Biochemist: The target is glutaredoxin: MAESEGGEAVFYWRPGCPFCHVLDAGLRRAGVEVTRVDIWADPRAAAEVRSITGGDETVPTVVVGGSAMVNPSTSQVVAAVREHAPHLLRATEETSGGDRGGSRSWLARLLGG

The starting minibinder is: NPPPPSPEDDDAIYELYFAIAAYHYLFGGGRPRGSERDRRMIKEMLVRIARENRRALEALREYAETVRYIDEEVYRFVMEVLREVQ

Co-folded model of the target and the binder:
């Protein structure tokens, strides 16, 4: 029985979470393989997120090879995957392109303070 | 026959969800931090995106169905946008 082992990337999300949709789309474009876990459907996953965040269920939350990131950017997840689980990152020659920062800049400025 | 998804569709959907995320941040959780100007700006952005891109409009309708039973205030805001799009 062959199994895929070593570093995995787990993407915790919930229904109705718009930041989750943003990150999910970014990871798909970057060719990053993740296991997507709906924390509202899985009480053990919700508990894991609470352990990571110190008591709340903040999503999106991504764990790569034991390294946890709360509300990360696509770039942060890609960097962690390159470091801890590079087999989850598909080839760089695909049509998914480089960095696209423009739209996120207005959101950061809107939300800054 | 719908055309295949385009980079413009993907960009529109990203912008749609960024604007929804801004609404959640500024007005969600029962402790609004945003001004009426912020709310109006986000509404105008969502209306423009949904009018200009069919796939973004479809995504917005699906999001409304999802959030209807999760967050009534966000649901009402999204329905306000959808009514104006018509």
């Amino acid at each position: 029985m062959a199994e895929s082992e070593g570093g995995e990337a787990v993407f915790y999300w919930r229904p109705g979470c718009p930041f989750c949709h943003v990150l999910d789309a970014g990871l798909r474009r970057a060719g990053v393989e993740v296991t997507r876990v709906d924390i509202w459907a899985d009480p053990r996953a919700a508990a894991e997120v609470r352990s990571i965040t110190g008591g709340d269920e903040t999503v999106p939350t991504v764990v790569v090879g034991g390294s946890a990131m709360v509300n990360p950017s696509t770039s942060q997840v890609v960097a962690a995957v390159r470091e801890h689980a590079p087999h989850l990152l598909r080839a760089t020659e695909e049509t998914s392109g480089g960095d696209r920062g423009g739209s996120r800049s207005w959101l950061a400025r809107l939300l800054g303070g | 026959n719908p055309p295949p998804p385009s980079p413009e569709d993907d960009d529109a959907i990203y912008e749609l969800y960024f604007a929804i995320a801004a609404y959640h941040y500024l007005f969600g959780g029962g402790r609004p931090r945003g001004s009426e100007r912020d709310r109006r700006m986000i509404k105008e952005m969502l209306v423009r995106i949904a009018r200009e891109n069919r796939r973004a409009l479809e995504a917005l309708r699906e999001y409304a169905e999802t959030v209807r039973y999760i967050d009534e205030e966000v649901y009402r805001f999204v329905m306000e946008v959808l009514r104006e799009v018509q």

Structural biologist: All structures and outcomes here are computed predictions, untested by experiment.

Biochemist: In the binder's first helix, Y17 rests against target H21, and F18 against target V22 and L107. Where does Y17L+F18L stand relative to the start in predicted binding?

Structural biologist: Far behind, with no reliable pose. Leucines may not fill the space the rings occupied, though either mutation could be responsible.

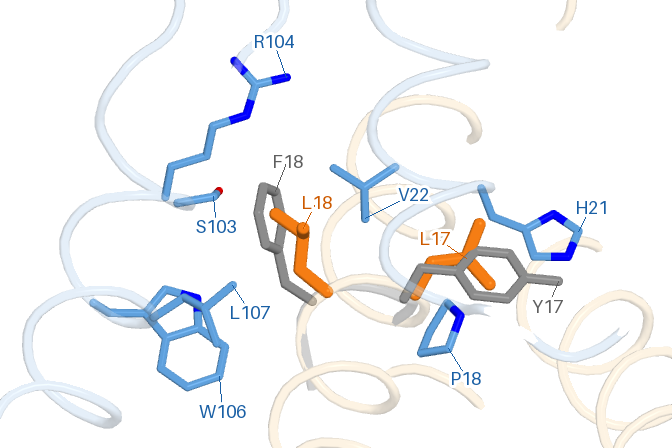
Y17L+F18L overlaid on the parent pose near target H21, V22 and L107, with old side chains gray, new ones orange and target residues blue. In every panel, a dashed line is a polar contact in that particular model; the text goes by what most predictions agree on, which may be fewer bonds.

Biochemist: Binder Y17, Y25 and I70 touch target H21, L111 and W40, respectively. Does Y17R+Y25T+I70T help or harm modelled binding?

Structural biologist: It harms it greatly, leaving no dependable placement. Making three packing residues more polar probably costs too much hydrophobic contact.

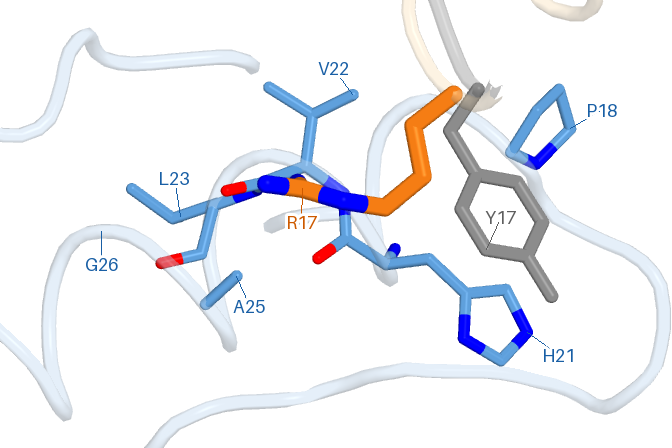
Y17R overlaid on the parent pose near target H21 and V22.

Biochemist: Y25F+Y63F removes two hydroxyls. Binder Y25 meets target L111, while Y63, in helix three, hydrogen-bonds to the target's G16 backbone. How does predicted affinity compare?

Structural biologist: It closely matches the parent sequence, which stays. F25 keeps target L111; F63 loses the hydrogen bond but lies against target G16 and H21, perhaps compensating.

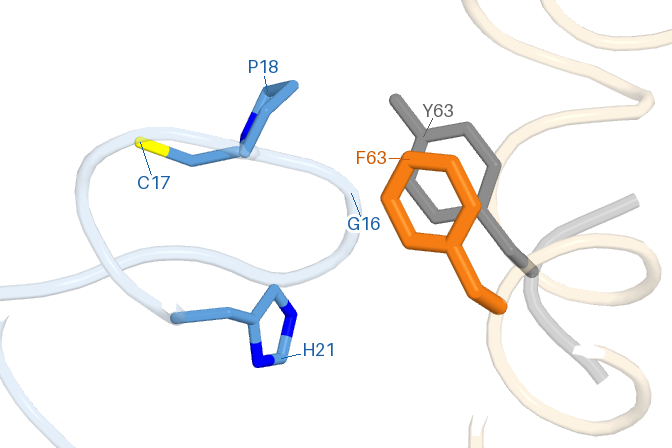
Y63F beside target G16 and H21.

Biochemist: Binder A22 grazes target L107, L110 and L111, M45 meets target W106, and the binder's loop residue I70 meets target W40. Does A22I+M45A+I70Y improve the prediction?

Structural biologist: Apparently not; little changes. I22 reaches target L110, A45 keeps target W106, and Y70 adds target P15. Binder L26 loses target L110, so gains and losses may cancel.

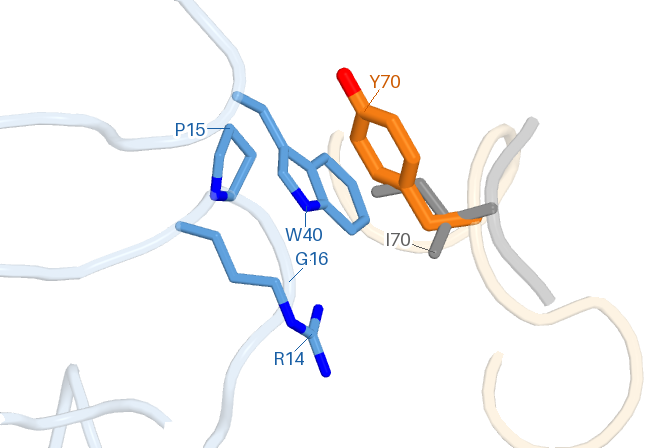
I70Y beside target P15 and W40.

Biochemist: Binder Y17 touches target H21, A21 nestles against target P18 and F19, and binder D38 has no lasting partner. Where does Y17I+A21L+D38G stand in expected binding?

Structural biologist: Far behind, without a convincing pose. Losing the ring, crowding alanine's niche or loosening helix two with glycine could each contribute.

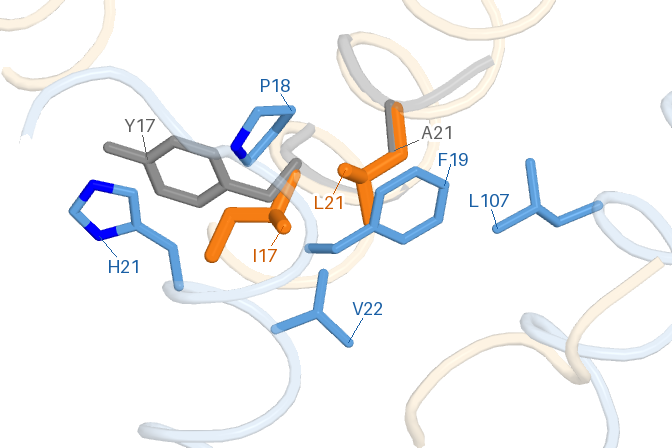
Y17I+A21L overlaid on the parent pose near target P18, F19 and H21.

Biochemist: Y25M alone replaces the first-helix tyrosine lying against target L111. Plainly, does it help or harm?

Structural biologist: It helps predicted binding, and this candidate becomes the parent sequence. M25 keeps target L111 and adds F19. A flexible, nonpolar chain may fit between those hydrophobic residues better than the rigid ring of tyrosine or phenylalanine.

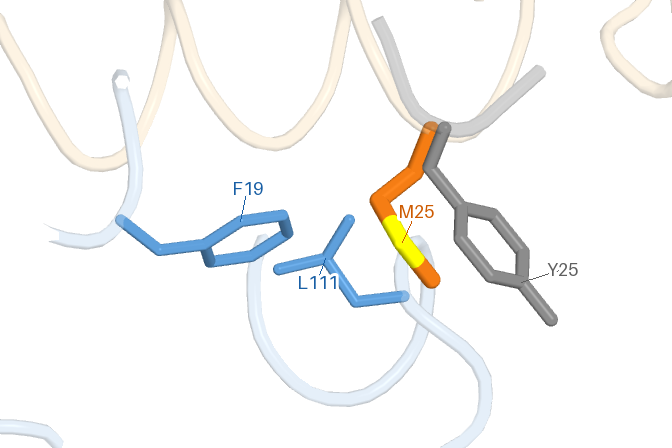
Y25M beside target F19 and L111.

Biochemist: Binder H24 leans on target P18. How does H24W compare with the new parent sequence in computed affinity?

Structural biologist: It is a close match and is not kept. Tryptophan covers the same proline, apparently gaining nothing from its extra surface.

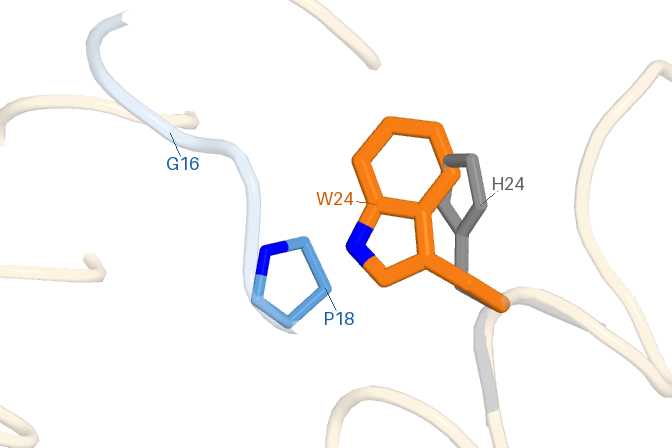
H24W beside target G16 and P18.

Biochemist: Binder Y17 now touches target H21 and V22, while binder Y23 has no persistent contact. Is Y17L+Y23F an improvement?

Structural biologist: It appears not; predicted binding worsens sharply and the pose becomes uncertain. Losing Y17 is the likelier cause, since that ring sits in the interface, but it isn't isolated here.

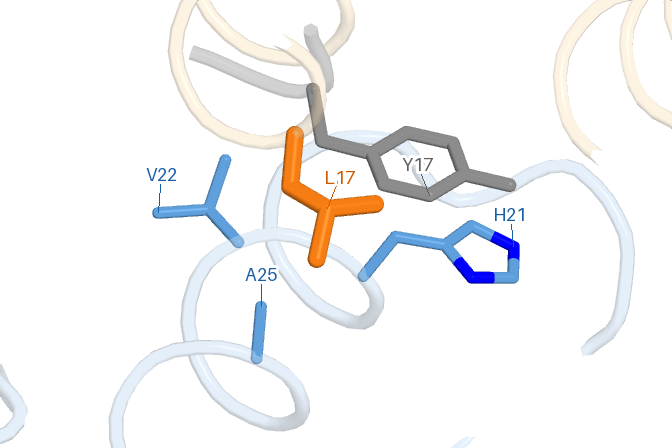
Y17L overlaid on the parent pose near target H21, V22 and A25.

Biochemist: Binder I13 brushes target A25, F18 meets target L107 and L111, and I70 meets target W40. Where do the predictions put I13W+F18D+I70T?

Structural biologist: Far behind, with no trustworthy pose. Aspartate's short chain may force a charge against the leucines, although the bulky tryptophan or smaller threonine could also hurt.

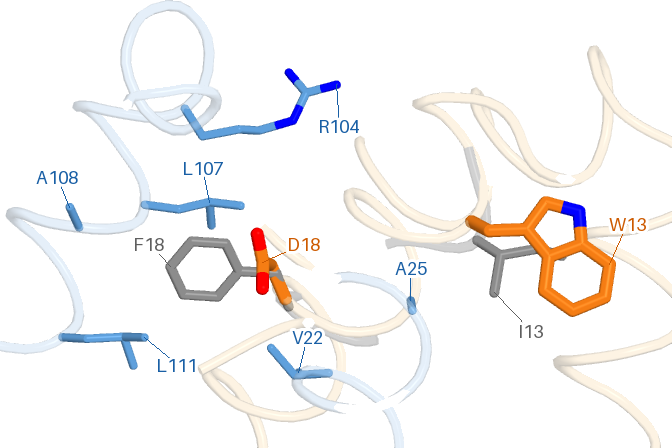
I13W+F18D overlaid on the parent pose near target A25, L107 and L111.

Biochemist: Binder D10 touches target R29, F18 lies on those same leucines, and Y69 has no regular partner. Does D10E+F18K+Y69H help or harm?

Structural biologist: It helps predicted binding greatly, and all three mutations join the parent sequence. E10 stays against target R29, K18 contacts target V22, L107 and L111, and H69 remains unengaged. Lysine's long hydrocarbon stem may pack while its charge stays exposed, and glutamate may reach the arginine more comfortably. No single mutation can take the credit.

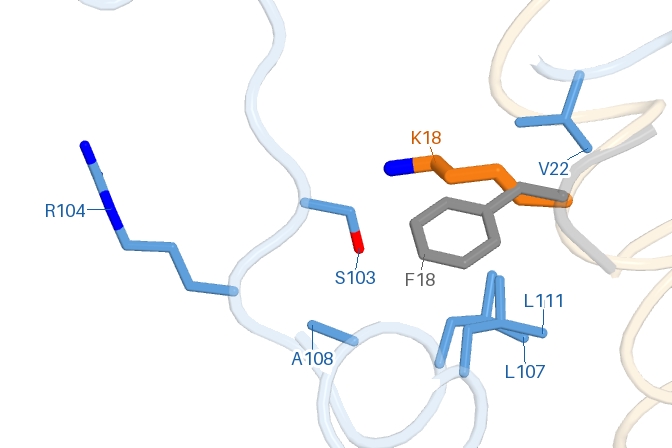
F18K beside target V22, L107 and L111.

Biochemist: Y17M+K18Y+I70G replaces that lysine, the ring on target H21 and V22, and the isoleucine on target W40. How does modelled affinity compare?

Structural biologist: It falls far short, and no pose is well supported. Glycine offers target W40 no side chain, and methionine lacks Y17's flat face; either might matter, as might losing the lysine.

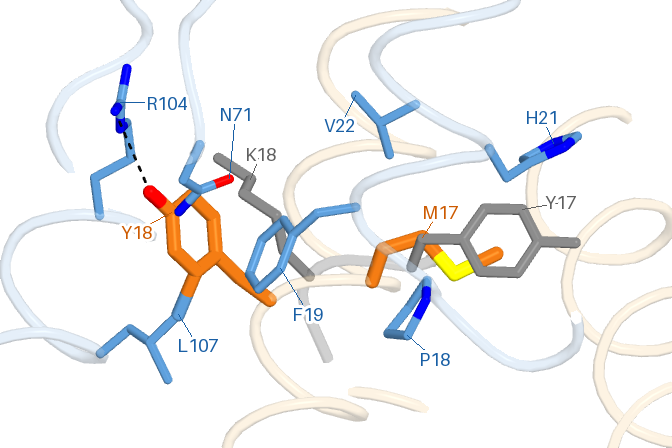
Y17M+K18Y near target H21, V22 and L107.

Biochemist: Binder I70 sits against target W40, while binder V74, in helix four, makes no steady contact. Is the binder improved by I70L+V74M?

Structural biologist: It appears so; predicted binding improves, and both carry forward. L70 keeps target W40 and M74 skims target P18, while binder K18 eases off target V22. Leucine's branching may suit the indole ring better, but the contacts don't clearly explain the gain.

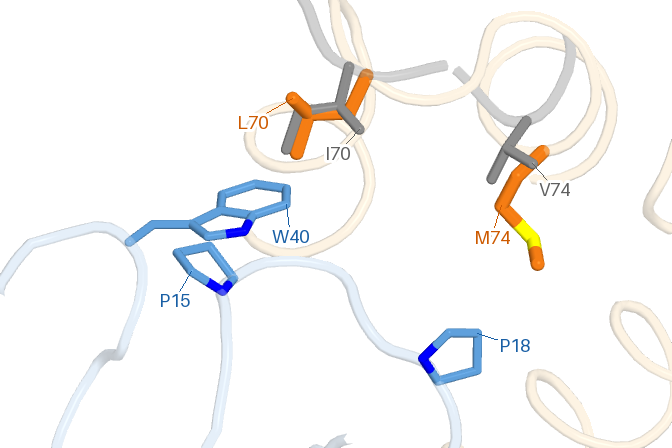
I70L+V74M beside target P15, P18 and W40.

Biochemist: Y17A alone removes the ring lying on target H21 and V22. Where does that candidate stand?

Structural biologist: Far behind in predicted binding, with no credible pose. This isolates Y17's importance: a methyl group presumably cannot replace a broad aromatic face across histidine and valine.

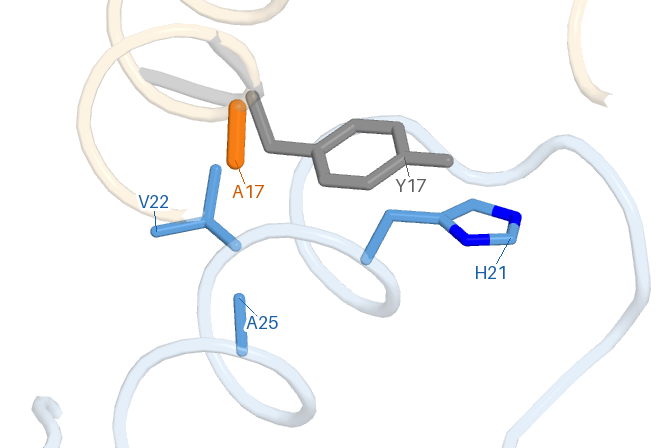
Y17A overlaid on the parent pose near target H21 and V22.

Biochemist: Binder H24 touches target P18 and F19; Y63 touches target G16 and H21 and makes its backbone hydrogen bond. Does H24F+Y63H help or harm?

Structural biologist: It harms computed binding. F24 keeps both partners and binder L26 gains target W106, but H63 loses the hydrogen bond and target H21. Histidine may be too short. The earlier F63 candidate tolerates losing that bond while touching H21, so reduced packing may matter, though F24 could contribute.

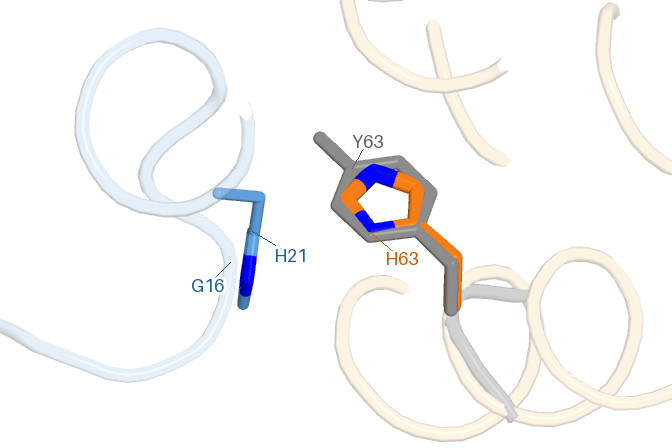
Y63H near target G16 and H21, with the parent overlaid on the new pose.

Biochemist: Binder H24 again starts against target P18 and F19, and K43 has no stable partner. How does H24W+K43A compare in expected affinity?

Structural biologist: About equal, so the parent sequence stays. W24 holds target P18 but not F19; again, a larger ring seems to offer no advantage.

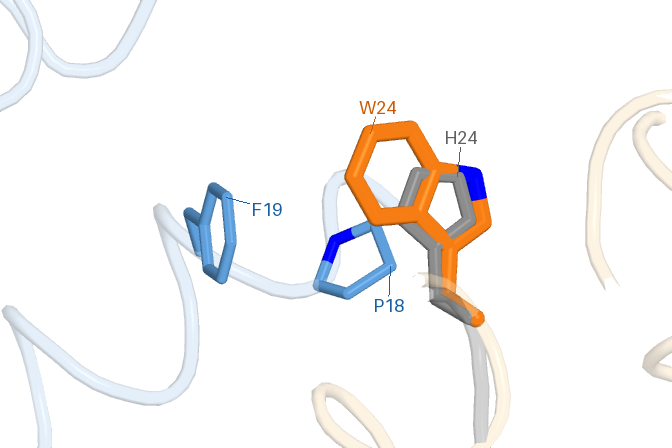
H24W near target P18 and F19, with the parent overlaid on the new pose.

Biochemist: Binder Y17 covers target H21 and V22, K18 only grazes that valine, and T66 meets target P15. Does Y17W+K18T+T66I improve things?

Structural biologist: Apparently not; predicted binding worsens. W17 and I66 keep their predecessors' partners, T18 touches target L111, and binder M45 gains target S103, but binder D11 loses packing against target R29. An aromatic residue at 17 seems to preserve the pose, though the decline can't be assigned to one mutation.

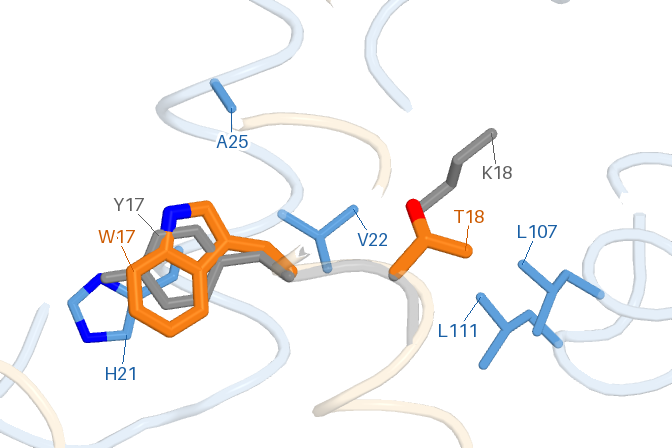
Y17W+K18T near target H21, V22 and L111, with the parent overlaid on the new pose.

Biochemist: Binder I20 makes only glancing contact with target P18. Where does I20K stand in modelled binding?

Structural biologist: Far behind, with no settled pose. So light a contact hardly explains that. Lysine might bury a charge or disturb the binder's own packing.

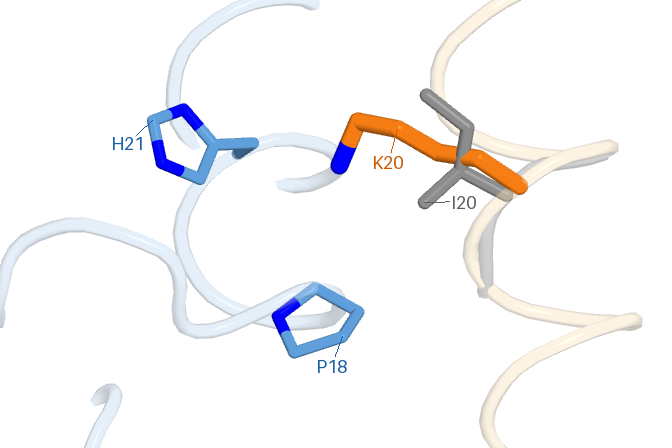
I20K overlaid on the parent pose near target P18 and H21.

Biochemist: Binder Y14 spans target A25, G26 and R29, and binder M25 meets target F19. Does Y14T+M25N help or harm?

Structural biologist: It harms predicted binding severely. T14 retains only target A25, and N25 trades target F19 for a hydrogen bond to the target's L110 backbone. Binder K18 and I20 gain packing on target V22 and P18, but binder D11, Y17 and H24 lose it on target R29, V22 and P18, respectively. The smaller, polar replacements probably let the helix shift.

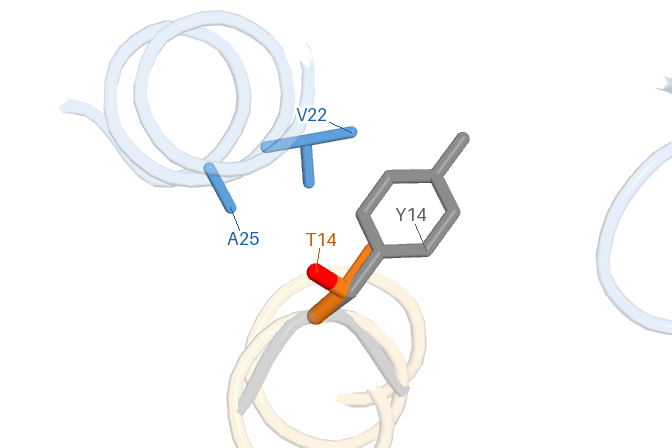
Y14T near target V22 and A25, with the parent overlaid on the new pose.

Biochemist: Which candidate is best overall?

Structural biologist: The one carrying D10E+F18K+Y25M+Y69H+I70L+V74M, predicted to bind far better than the start, with a confidently modelled interface.

Its sequence is: NPPPPSPEDEDAIYELYKAIAAYHMLFGGGRPRGSERDRRMIKEMLVRIARENRRALEALREYAETVRHLDEEMYRFVMEVLREVQ

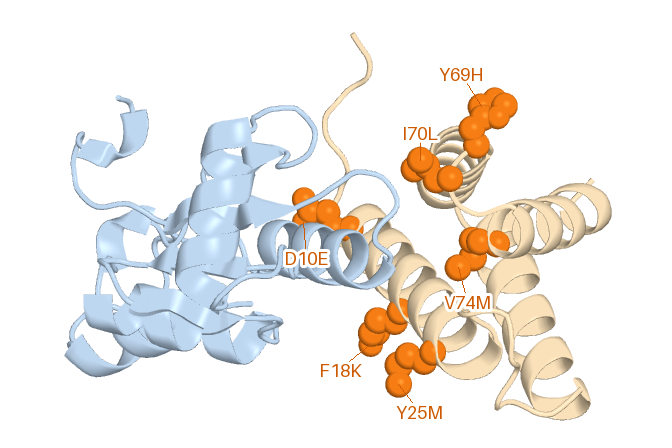
The final complex, with the target pale blue, the binder pale orange and side chains that differ from the start as orange spheres.

Biochemist: What does this target want from a binder?

Structural biologist: The predictions favor a first helix that lays aromatic rings along the target's helix: Y17 on target H21 and V22, and Y14 across target A25, G26 and R29. Acidic E10 and D11 meet target R29, with D11 forming a salt bridge. The binder's small A21 and the ring of H24 cover target P18 and F19, while flexible M25 reaches target F19. Lysine suits binder position 18, at least alongside E10 and H69.

Beyond that helix, the favored binder sets Y63 against target G16 and H21, T66 and V67 against target P15 and G16, and hydrophobic L70, accompanied by M74, against target W40.

The predictions argue most directly against stripping the ring from binder position 17 or placing lysine at 20. Combined mutations also cast doubt on aspartate at 18, bulk at 21, histidine at 63, and small or polar replacements at 14, 25 and 70.